Engineer: The target is a putative lumazine-binding protein from Bacteroidota, and the binder is a 90-residue minibinder.

Target sequence: MKNQIFVIAIVFCFTLNTYAQSSDTVEITNTINSFAKAGDNNDVQELEKYLDGNYRIVMNRLFGSNEVNIMPRNIYLEKIKTKEYGGDNRRVNIDNITINGNTACAKVVFNGTKLTFTSIIILIKNEEGLWKLVNETPIVG

Starting binder: SLFDEFSSSEEIEEALERLREMLRRAREEVEEGDDDDAEEEAKAVRYMLFRLFMASFNADPEDRDRFFDEIFEISDELEEAEDVLRRRRN

This is the structural model for those sequences.
């Protein structure tokens, strides 16, 4: 009886810890997938749910230019709204999710119908326990 | 701003034609051994490639894929010239 109770307590602790880790990883994965789908559908209202207020895209020397350019959240959302961006059906491959407290990063491949972007994405967990995208640094290809 | 440059497919087409001329010049400068001029021209081509890449999202939908294809082709051809310049520095 004591050995059975002790084994049950150990398994319970492991399952709780595993479940907690899986829950954050699952939410990050779902957030990134929902972000991509909302962008593809040009659904600004849905897209805003997944973006932190400080979200930005850092275009670091794309095509070998010598510039770093930042697209702020409002410009990105405007381009989705006007359908200059979006209107795609991207496949999403999420690698290397690393979680450090209320911060996470992931390597994400967005494979669109014509263009592929590989991004390093940073997410932050807000006060409500929801993961939001705060930074994206894309490379073409 | 960068996000509003080149308002039509015609403007993008004209800029791509000009970019092809710049690429040809850069490649000629590499072949002639004018490496400083070639590097300056290559940097100008890179900056224009980036601007046209961003502008192509604003192009007419039927033209976007063609513009992206040409931008990638120019980028690949320039990379060949840049590789020669890089090897000469080493």
């Amino acid at each position: 009886m004591k050995n059975q109770i002790f084994v049950i307590a150990i398994v319970f602790c492991f399952t709780l810890n595993t479940y907690a880790q899986s829950s954050d990883t699952v939410e990050i994965t779902n957030t990134i997938n929902s972000f991509a789908k909302a962008g593809d559908n040009n659904d600004v209202q849905e897209l805003e749910k997944y973006l932190d207020g400080n979200y930005r895209i850092v275009m670091n020397r794309l095509f070998g230019s010598n510039e770093v350019n930042i697209m702020p959240r409002n410009i990105y959302l405007e381009k989705i709204k006007t359908k200059e961006y979006g209107g795609d059906n991207r496949r999403v491959n999420i690698d290397n999710i690393t979680i450090n407290g209320n911060t996470a990063c992931a390597k994400v491949v967005f494979n669109g119908t014509k263009l592929t972007f590989t991004s390093i994405i940073i997410l932050i967990k807000n006060e409500e326990g929801l993961w939001k995208l705060v930074n994206e640094t894309p490379i073409v290809g | 701003s960068l996000f509003d440059e080149f308002s039509s497919s015609e403007e993008i087409e004209e800029a791509l034609e000009r970019l092809r001329e710049m690429l040809r010049r850069a490649r000629e400068e590499v072949e002639e051994g004018d490496d400083d001029d070639a590097e300056e021209e290559a940097k100008a081509v890179r900056y224009m490639l980036f601007r046209l890449f961003m502008a192509s999202f604003n192009a007419d939908p039927e033209d976007r894929d063609r513009f992206f294809d040409e931008i990638f082709e120019i980028s690949d051809e320039l990379e060949e010239a840049e590789d020669v310049l890089r090897r000469r520095r080493n």

All structures and binding results discussed here are computed by a model; none has been measured. The first variant is R46→L/F50→H/F72→L, with R46 and F50 on helix 2 and F72 on helix 3. How does it fare?

Analyst: Predicted affinity decreases sharply, so the starting design stays the current lead. In that lead, R46's side chain hydrogen-bonds to the backbone of the target's F63, F50 rests on the target's L62 and N69, and F72 sits against the target's F63, L115 and V140. The model finds no reliable placement for the variant. A likely factor is that leucine at 46 can't make a side-chain hydrogen bond, but the three swaps can't be separated.

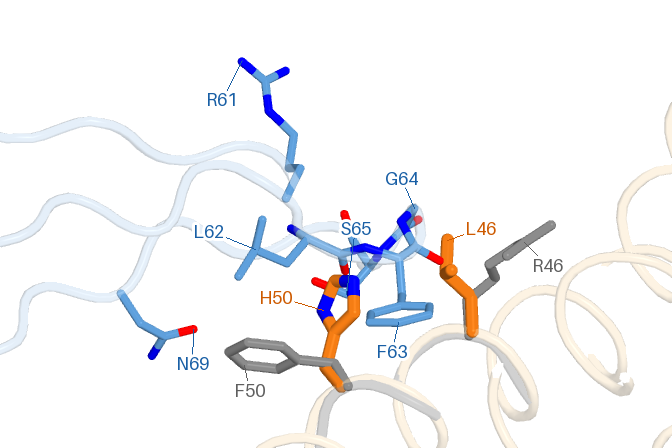
Old side chains are gray, the new ones of F50→H/R46→L orange and target residues, including L62, F63 and N69, blue, with the variant laid onto the earlier design's pose. Throughout, dashed lines are the polar contacts of just the one model drawn; a bond that most other predictions lack is treated as absent in the text.

Engineer: Next is R46→Y/D69→E/F72→L. D69 is on helix 3.

Analyst: It ranks far lower than the current lead, which is kept. R46 and F72 hold the contacts just described, while D69 has no steady partner on the target. The model again can't place the variant with confidence. Tyrosine at 46 gives up arginine's positive charge, and leucine at 72 gives up an aromatic ring; either could contribute. D69→E keeps the charge, so it seems a less obvious suspect.

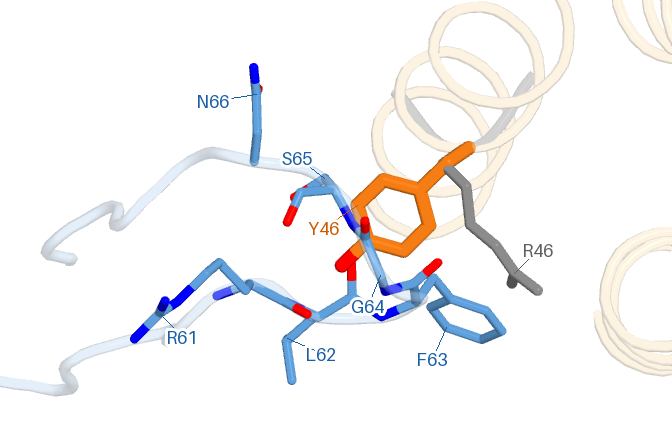
R46→Y is shown with the variant laid onto the earlier design's pose, near the target's F63 and G64.

Engineer: What about N58→K/I71→V/S75→T/D83→A? N58 is near the end of helix 2, and the other three are on helix 3.

Analyst: This variant is predicted to be very harmful, and the lead doesn't change. N58 only grazes the target's K79 and E84, I71 and S75 both touch the target's F63, and D83 has no lasting contact. The new arrangement isn't modelled reliably. Lysine at 58 puts a positive charge near the target's K79, a possible cost, though the target's E84 close by could offset it. The contacts don't settle which swap matters.

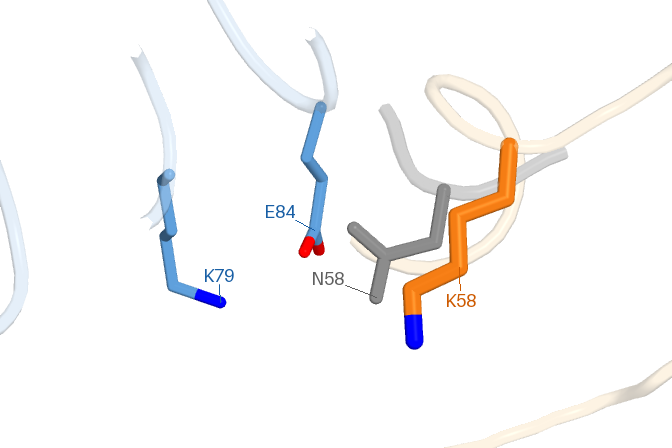
N58→K is shown with the target's K79 and E84.

Engineer: Then L2→G/Y47→K/F57→Y/I71→M, with L2 in the N-terminal loop, Y47 and F57 on helix 2 and I71 on helix 3.

Analyst: It underperforms the current lead in silico, by a plain margin rather than a huge one, and isn't carried forward. In the lead, L2 touches the target's N69, Y47 the target's E67, F57 the target's Y85, L115 and F117, and I71 the target's F63. No dependable interface is predicted for the variant. Glycine at 2 removes a greasy side chain, and tyrosine at 57 brings a polar hydroxyl to a largely hydrophobic site. Both are plausible costs, but neither is isolated.

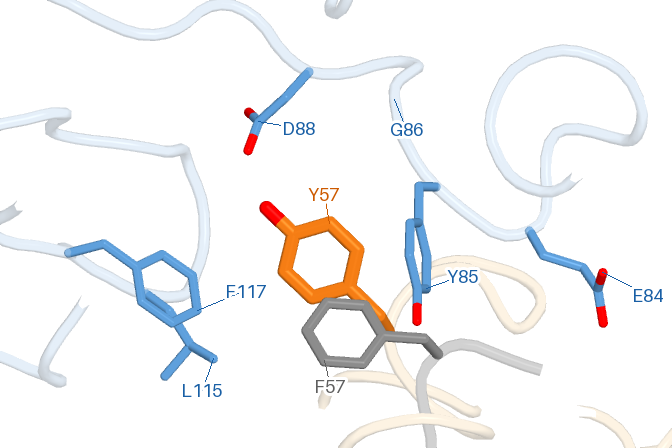
F57→Y is shown among target residues including Y85, L115 and F117.

Engineer: A smaller set: F50→M/F57→Y, both on helix 2.

Analyst: Predicted affinity drops a long way, and the starting design still leads. F50 lies on the target's L62 and N69, and F57 on the target's Y85, L115 and F117. The model loses confidence in where the binder sits. Methionine stays hydrophobic but isn't aromatic, while tyrosine adds polarity at 57. F57→Y has now been in two losing variants, always with company, so suspicion is fair and proof is lacking.

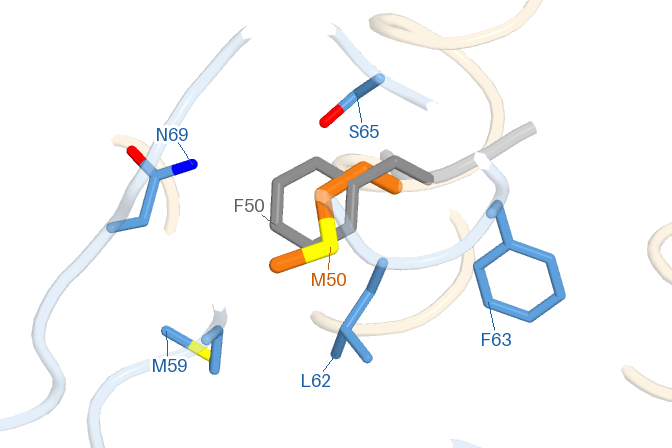
F50→M is shown near the target's L62, F63 and N69.

Engineer: Now a helix 3 pair, I71→V/F72→M.

Analyst: This one ranks higher and becomes the current lead. V71 keeps its contact with the target's F63. M72 also touches F63 but loses the target's L115 and V140, and F57 loses the target's F117. F68 gains a contact with the target's K114, while D4 ends up near the target's E84, a pairing of like charges. On balance these contacts don't explain the gain. They do suggest that the slightly smaller valine is tolerated at 71.

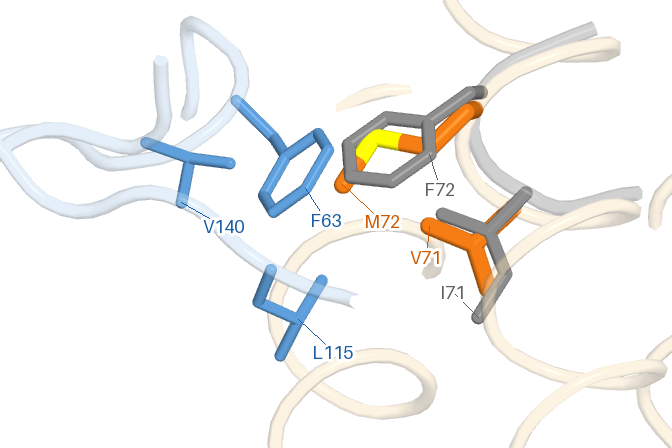
F72→M/I71→V is shown with the target's F63, L115 and V140.

Engineer: From that lead, F3→W/M72→F/S75→N. Position 3 is in the N-terminal loop; the other two are on helix 3.

Analyst: It outperforms the previous lead in silico and replaces it. F3 already touched the target's M59, M71 and I75, with its backbone hydrogen-bonded to K79. W3 keeps all of that and adds the target's I70. Restoring F72 recovers the target's L115 and V140 alongside F63, and N75 holds the contact with F63 that S75 had. F57 regains the target's F117, and N58 now touches the target's E84. Tryptophan's larger aromatic surface probably suits this hydrophobic patch, though the credit is shared among three swaps.

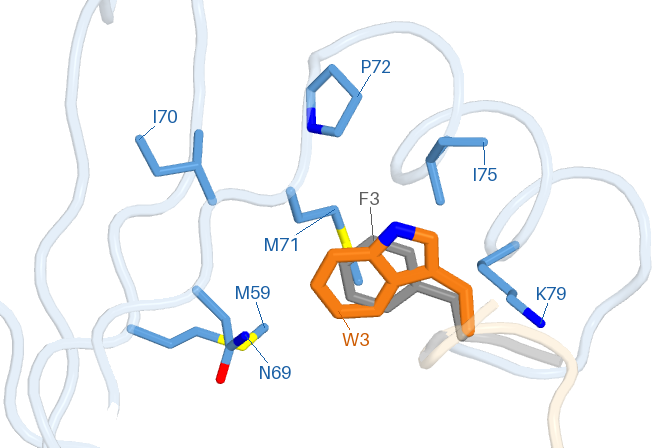
F3→W is shown with target residues including M59, I70, M71, I75 and K79.

Engineer: L2→P/W3→I/N58→K changes two loop positions and one on helix 2. What happens?

Analyst: Predicted affinity falls sharply, and W3 stays in the lead. Here the losses are visible. P2 and I3 have no steady target contact, where L2 had the target's N69 and W3 had its patch and the backbone hydrogen bond to K79. K58 still touches the target's E84 but loses N58's hydrogen bond to K79. D4's salt bridge with K79 goes too, as does F57's contact with the target's F117. R46's regained hydrogen bond to the backbone of F63 doesn't make up for this. Isoleucine offers less surface than tryptophan and no ring, which may be part of the reason.

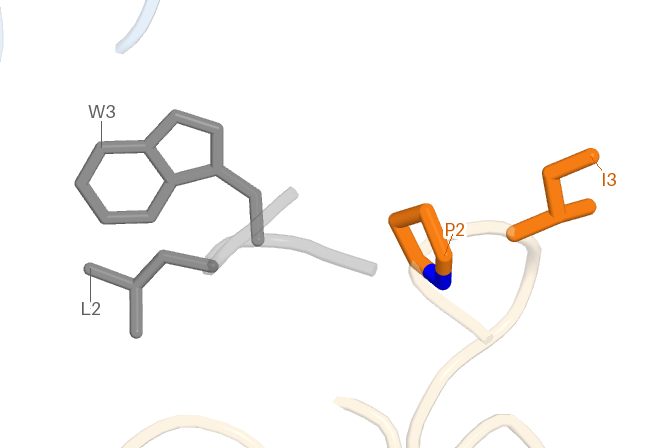
W3→I/L2→P is shown with the old binder laid onto the new pose, where no target residue is close enough to be drawn.

Engineer: Next, four helix 2 positions: A42→S/Y47→S/F50→N/A55→S.

Analyst: It ranks higher and is the new current lead. Y47 had only brushed the target's E67; S47 hydrogen-bonds to it. F50 had rested on the target's L62 and S65; N50 gives up L62 but hydrogen-bonds to S65 and E67. Positions 42 and 55 have no steady target contact before or after. W3 also gains the target's P72 and a side-chain contact with K79, and L2 gains M59, while F57 loses F117 and N58 loses E84. Small polar side chains plausibly suit the polar S65 and charged E67, though the four swaps arrive together.

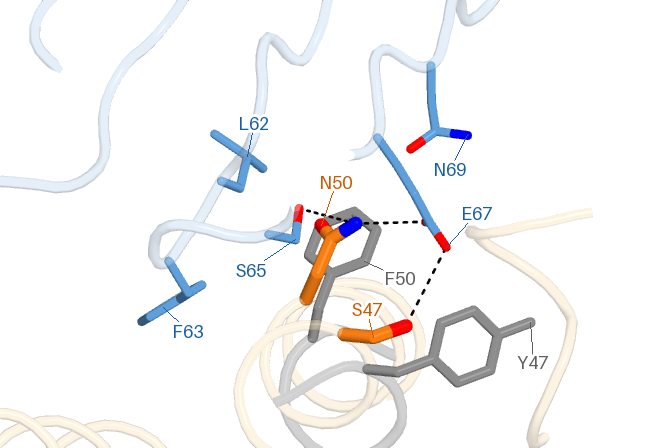
F50→N/Y47→S is shown near the target's S65 and E67.

Engineer: How about W3→P/R51→H, one in the loop and one on helix 2?

Analyst: It is predicted to be severely harmful, so the lead holds. W3 covers the target's M59, I70, M71, P72, I75 and K79, whereas R51 has no steady target contact. The variant has no trustworthy modelled position. Proline is small and lacks an aromatic ring, so losing W3's broad coverage is the likelier cause.

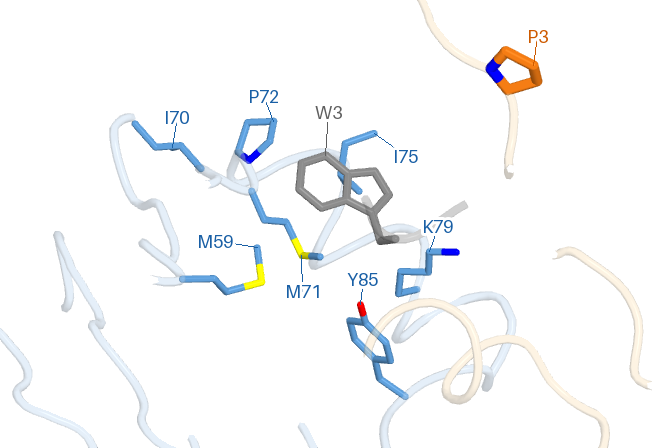
W3→P is shown with the variant laid onto the earlier design's pose, near target residues including M59, M71, P72 and I75.

Engineer: D4→N/R46→L/N50→H/D65→S spans the loop and helices 2 and 3.

Analyst: Far lower in the ranking, and not kept. D4 forms a salt bridge with the target's K79, R46 hydrogen-bonds to the backbone of F63, N50 hydrogen-bonds to S65 and E67, and D65 touches the target's K114. The model can't settle the new complex. Neutral residues at 4 and 65 remove negative charges that face target lysines, a reasonable partial explanation in a crowded set.

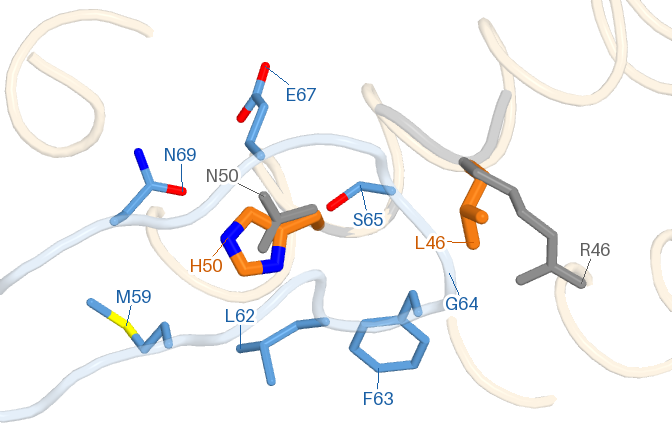
N50→H/R46→L is shown with the variant laid onto the earlier design's pose, near the target's F63, S65 and E67.

Engineer: K43→A/R51→H/N75→D: two on helix 2, one on helix 3.

Analyst: Predicted affinity decreases greatly; the lead is unchanged. K43 and R51 make no steady target contact, and N75 touches the target's F63. No firm placement emerges. Aspartate puts a negative charge beside a hydrophobic ring, which may hurt, but the contacts alone can't account for so large a drop.

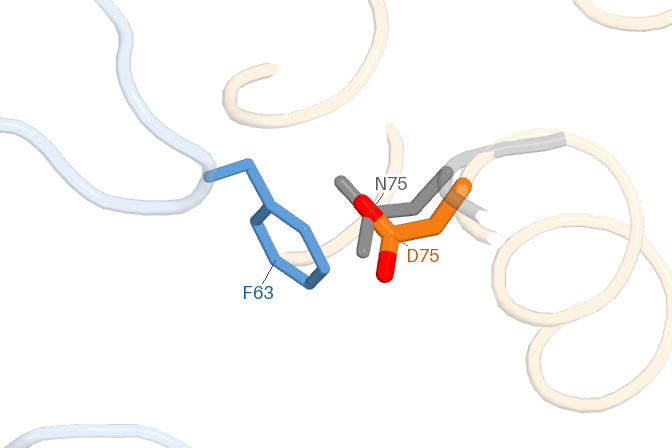
N75→D is shown with the variant laid onto the earlier design's pose, beside the target's F63.

Engineer: And W3→P/E17→A/N75→D, where E17 is on helix 1?

Analyst: Another steep predicted loss, leaving the lead in place. E17 is away from the target, so the contacts at stake are W3's hydrophobic patch and N75's touch on F63. The variant can't be positioned reliably. Loss of the tryptophan ring is the simplest inference, with aspartate at 75 a second candidate.

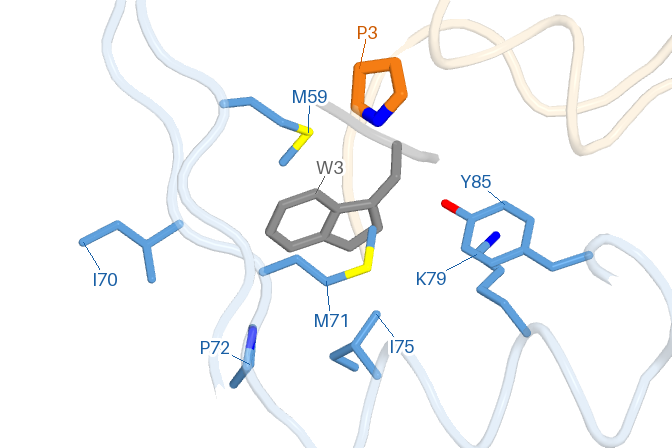
W3→P is shown with the variant laid onto the earlier design's pose, near target residues including I70, M71, I75 and K79.

Engineer: L2→T/W3→V/F53→W/R64→Y takes in the loop, helix 2 and the start of helix 3.

Analyst: It underperforms heavily in silico and is dropped. L2 touches the target's M59 and N69, W3 its usual patch, and F53 the target's F63, L115, F117 and V140; R64 makes only fleeting contact with K83 and E84. The model has no confident answer for the variant. Valine at 3 sacrifices aromatic surface, and tryptophan at 53 may be too bulky, though neither effect is isolated.

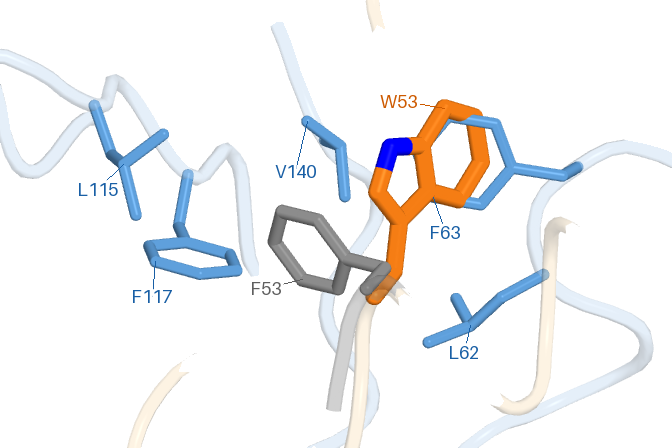
F53→W is shown with the variant laid onto the earlier design's pose, near the target's F63, L115, F117 and V140.

Engineer: Two polar-for-polar swaps on helix 2: S47→N/N58→Q.

Analyst: Even so, predicted affinity drops sharply, and the lead survives. S47 hydrogen-bonds to the target's E67 and N58 to its K79; the variant yields no dependable interface. Both replacements stay polar but are larger, so size may matter here. The contacts don't show which swap does the damage.

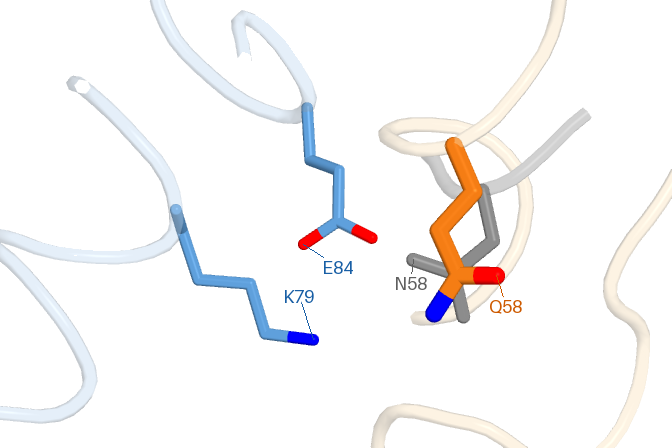
N58→Q is shown with the target's K79 and E84.

Engineer: Then D4→Q/F53→I/F68→I/N75→M, from the loop to helix 3.

Analyst: It ranks far lower and is rejected. D4 pairs with the target's K79, F53 touches F63, L115, F117 and V140, F68 touches K114 and L115, and N75 touches F63. The predicted placement is unreliable. The set removes one negative charge and two aromatic rings, each a credible loss, but they can't be ranked.

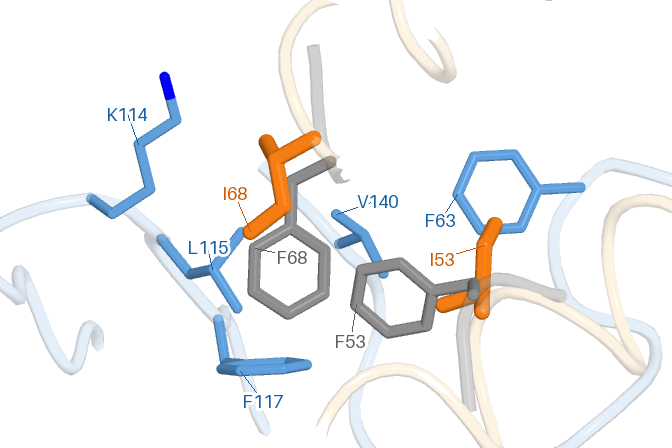
F53→I/F68→I is shown with the variant laid onto the earlier design's pose, near the target's F63, L115, F117 and V140.

Engineer: Which design finishes on top, and what does it teach?

Analyst: The A42→S/Y47→S/F50→N/A55→S variant, which also carries W3, V71, F72 and N75. It is predicted to bind far better than the starting design, with a confidently modelled interface.

Final binder: SLWDEFSSSEEIEEALERLREMLRRAREEVEEGDDDDAEEESKAVRSMLNRLFMSSFNADPEDRDRFFDEVFEINDELEEAEDVLRRRRN

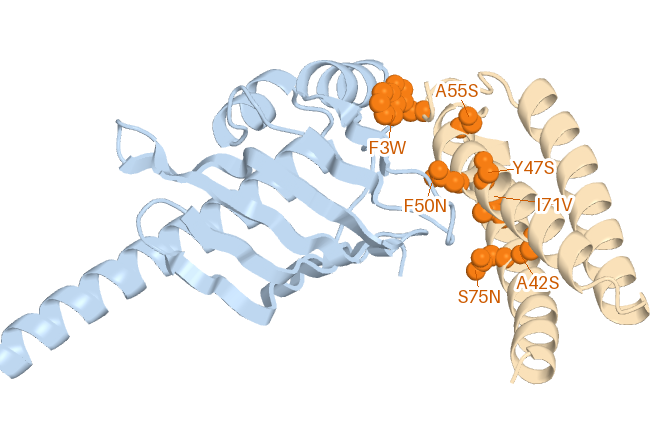
The whole final complex has the target in pale blue, the binder in pale orange and the side chains that differ from the start as orange spheres.

Engineer: So what does this target want from a binder?

Analyst: The predictions favor a broad aromatic at position 3, over the target's M59, I70, M71, P72 and I75. Tryptophan is in the best design, while every variant with proline, isoleucine or valine there loses. Leucine at 2 supports it.

Beside that patch, the target's K79 favors an acid at 4 and asparagine at 58. On helix 3, D65 and D69 face the target's K114. Keep arginine at 46 for the backbone of F63; leucine and tyrosine both appear only in losing sets.

Around the target's F63, Y85, L115, F117 and V140, the predictions favor phenylalanine at 53, 57, 68 and 72. Methionine at 72 was tolerated once, but leucine there was not seen to succeed. Valine works at 71, and asparagine at 75, where aspartate is best avoided.

Near the target's S65 and E67, small polar residues look best: serine at 47 and asparagine at 50. Most of these swaps were tested in groups, so treat each single-position lesson as a strong hint, not a settled rule.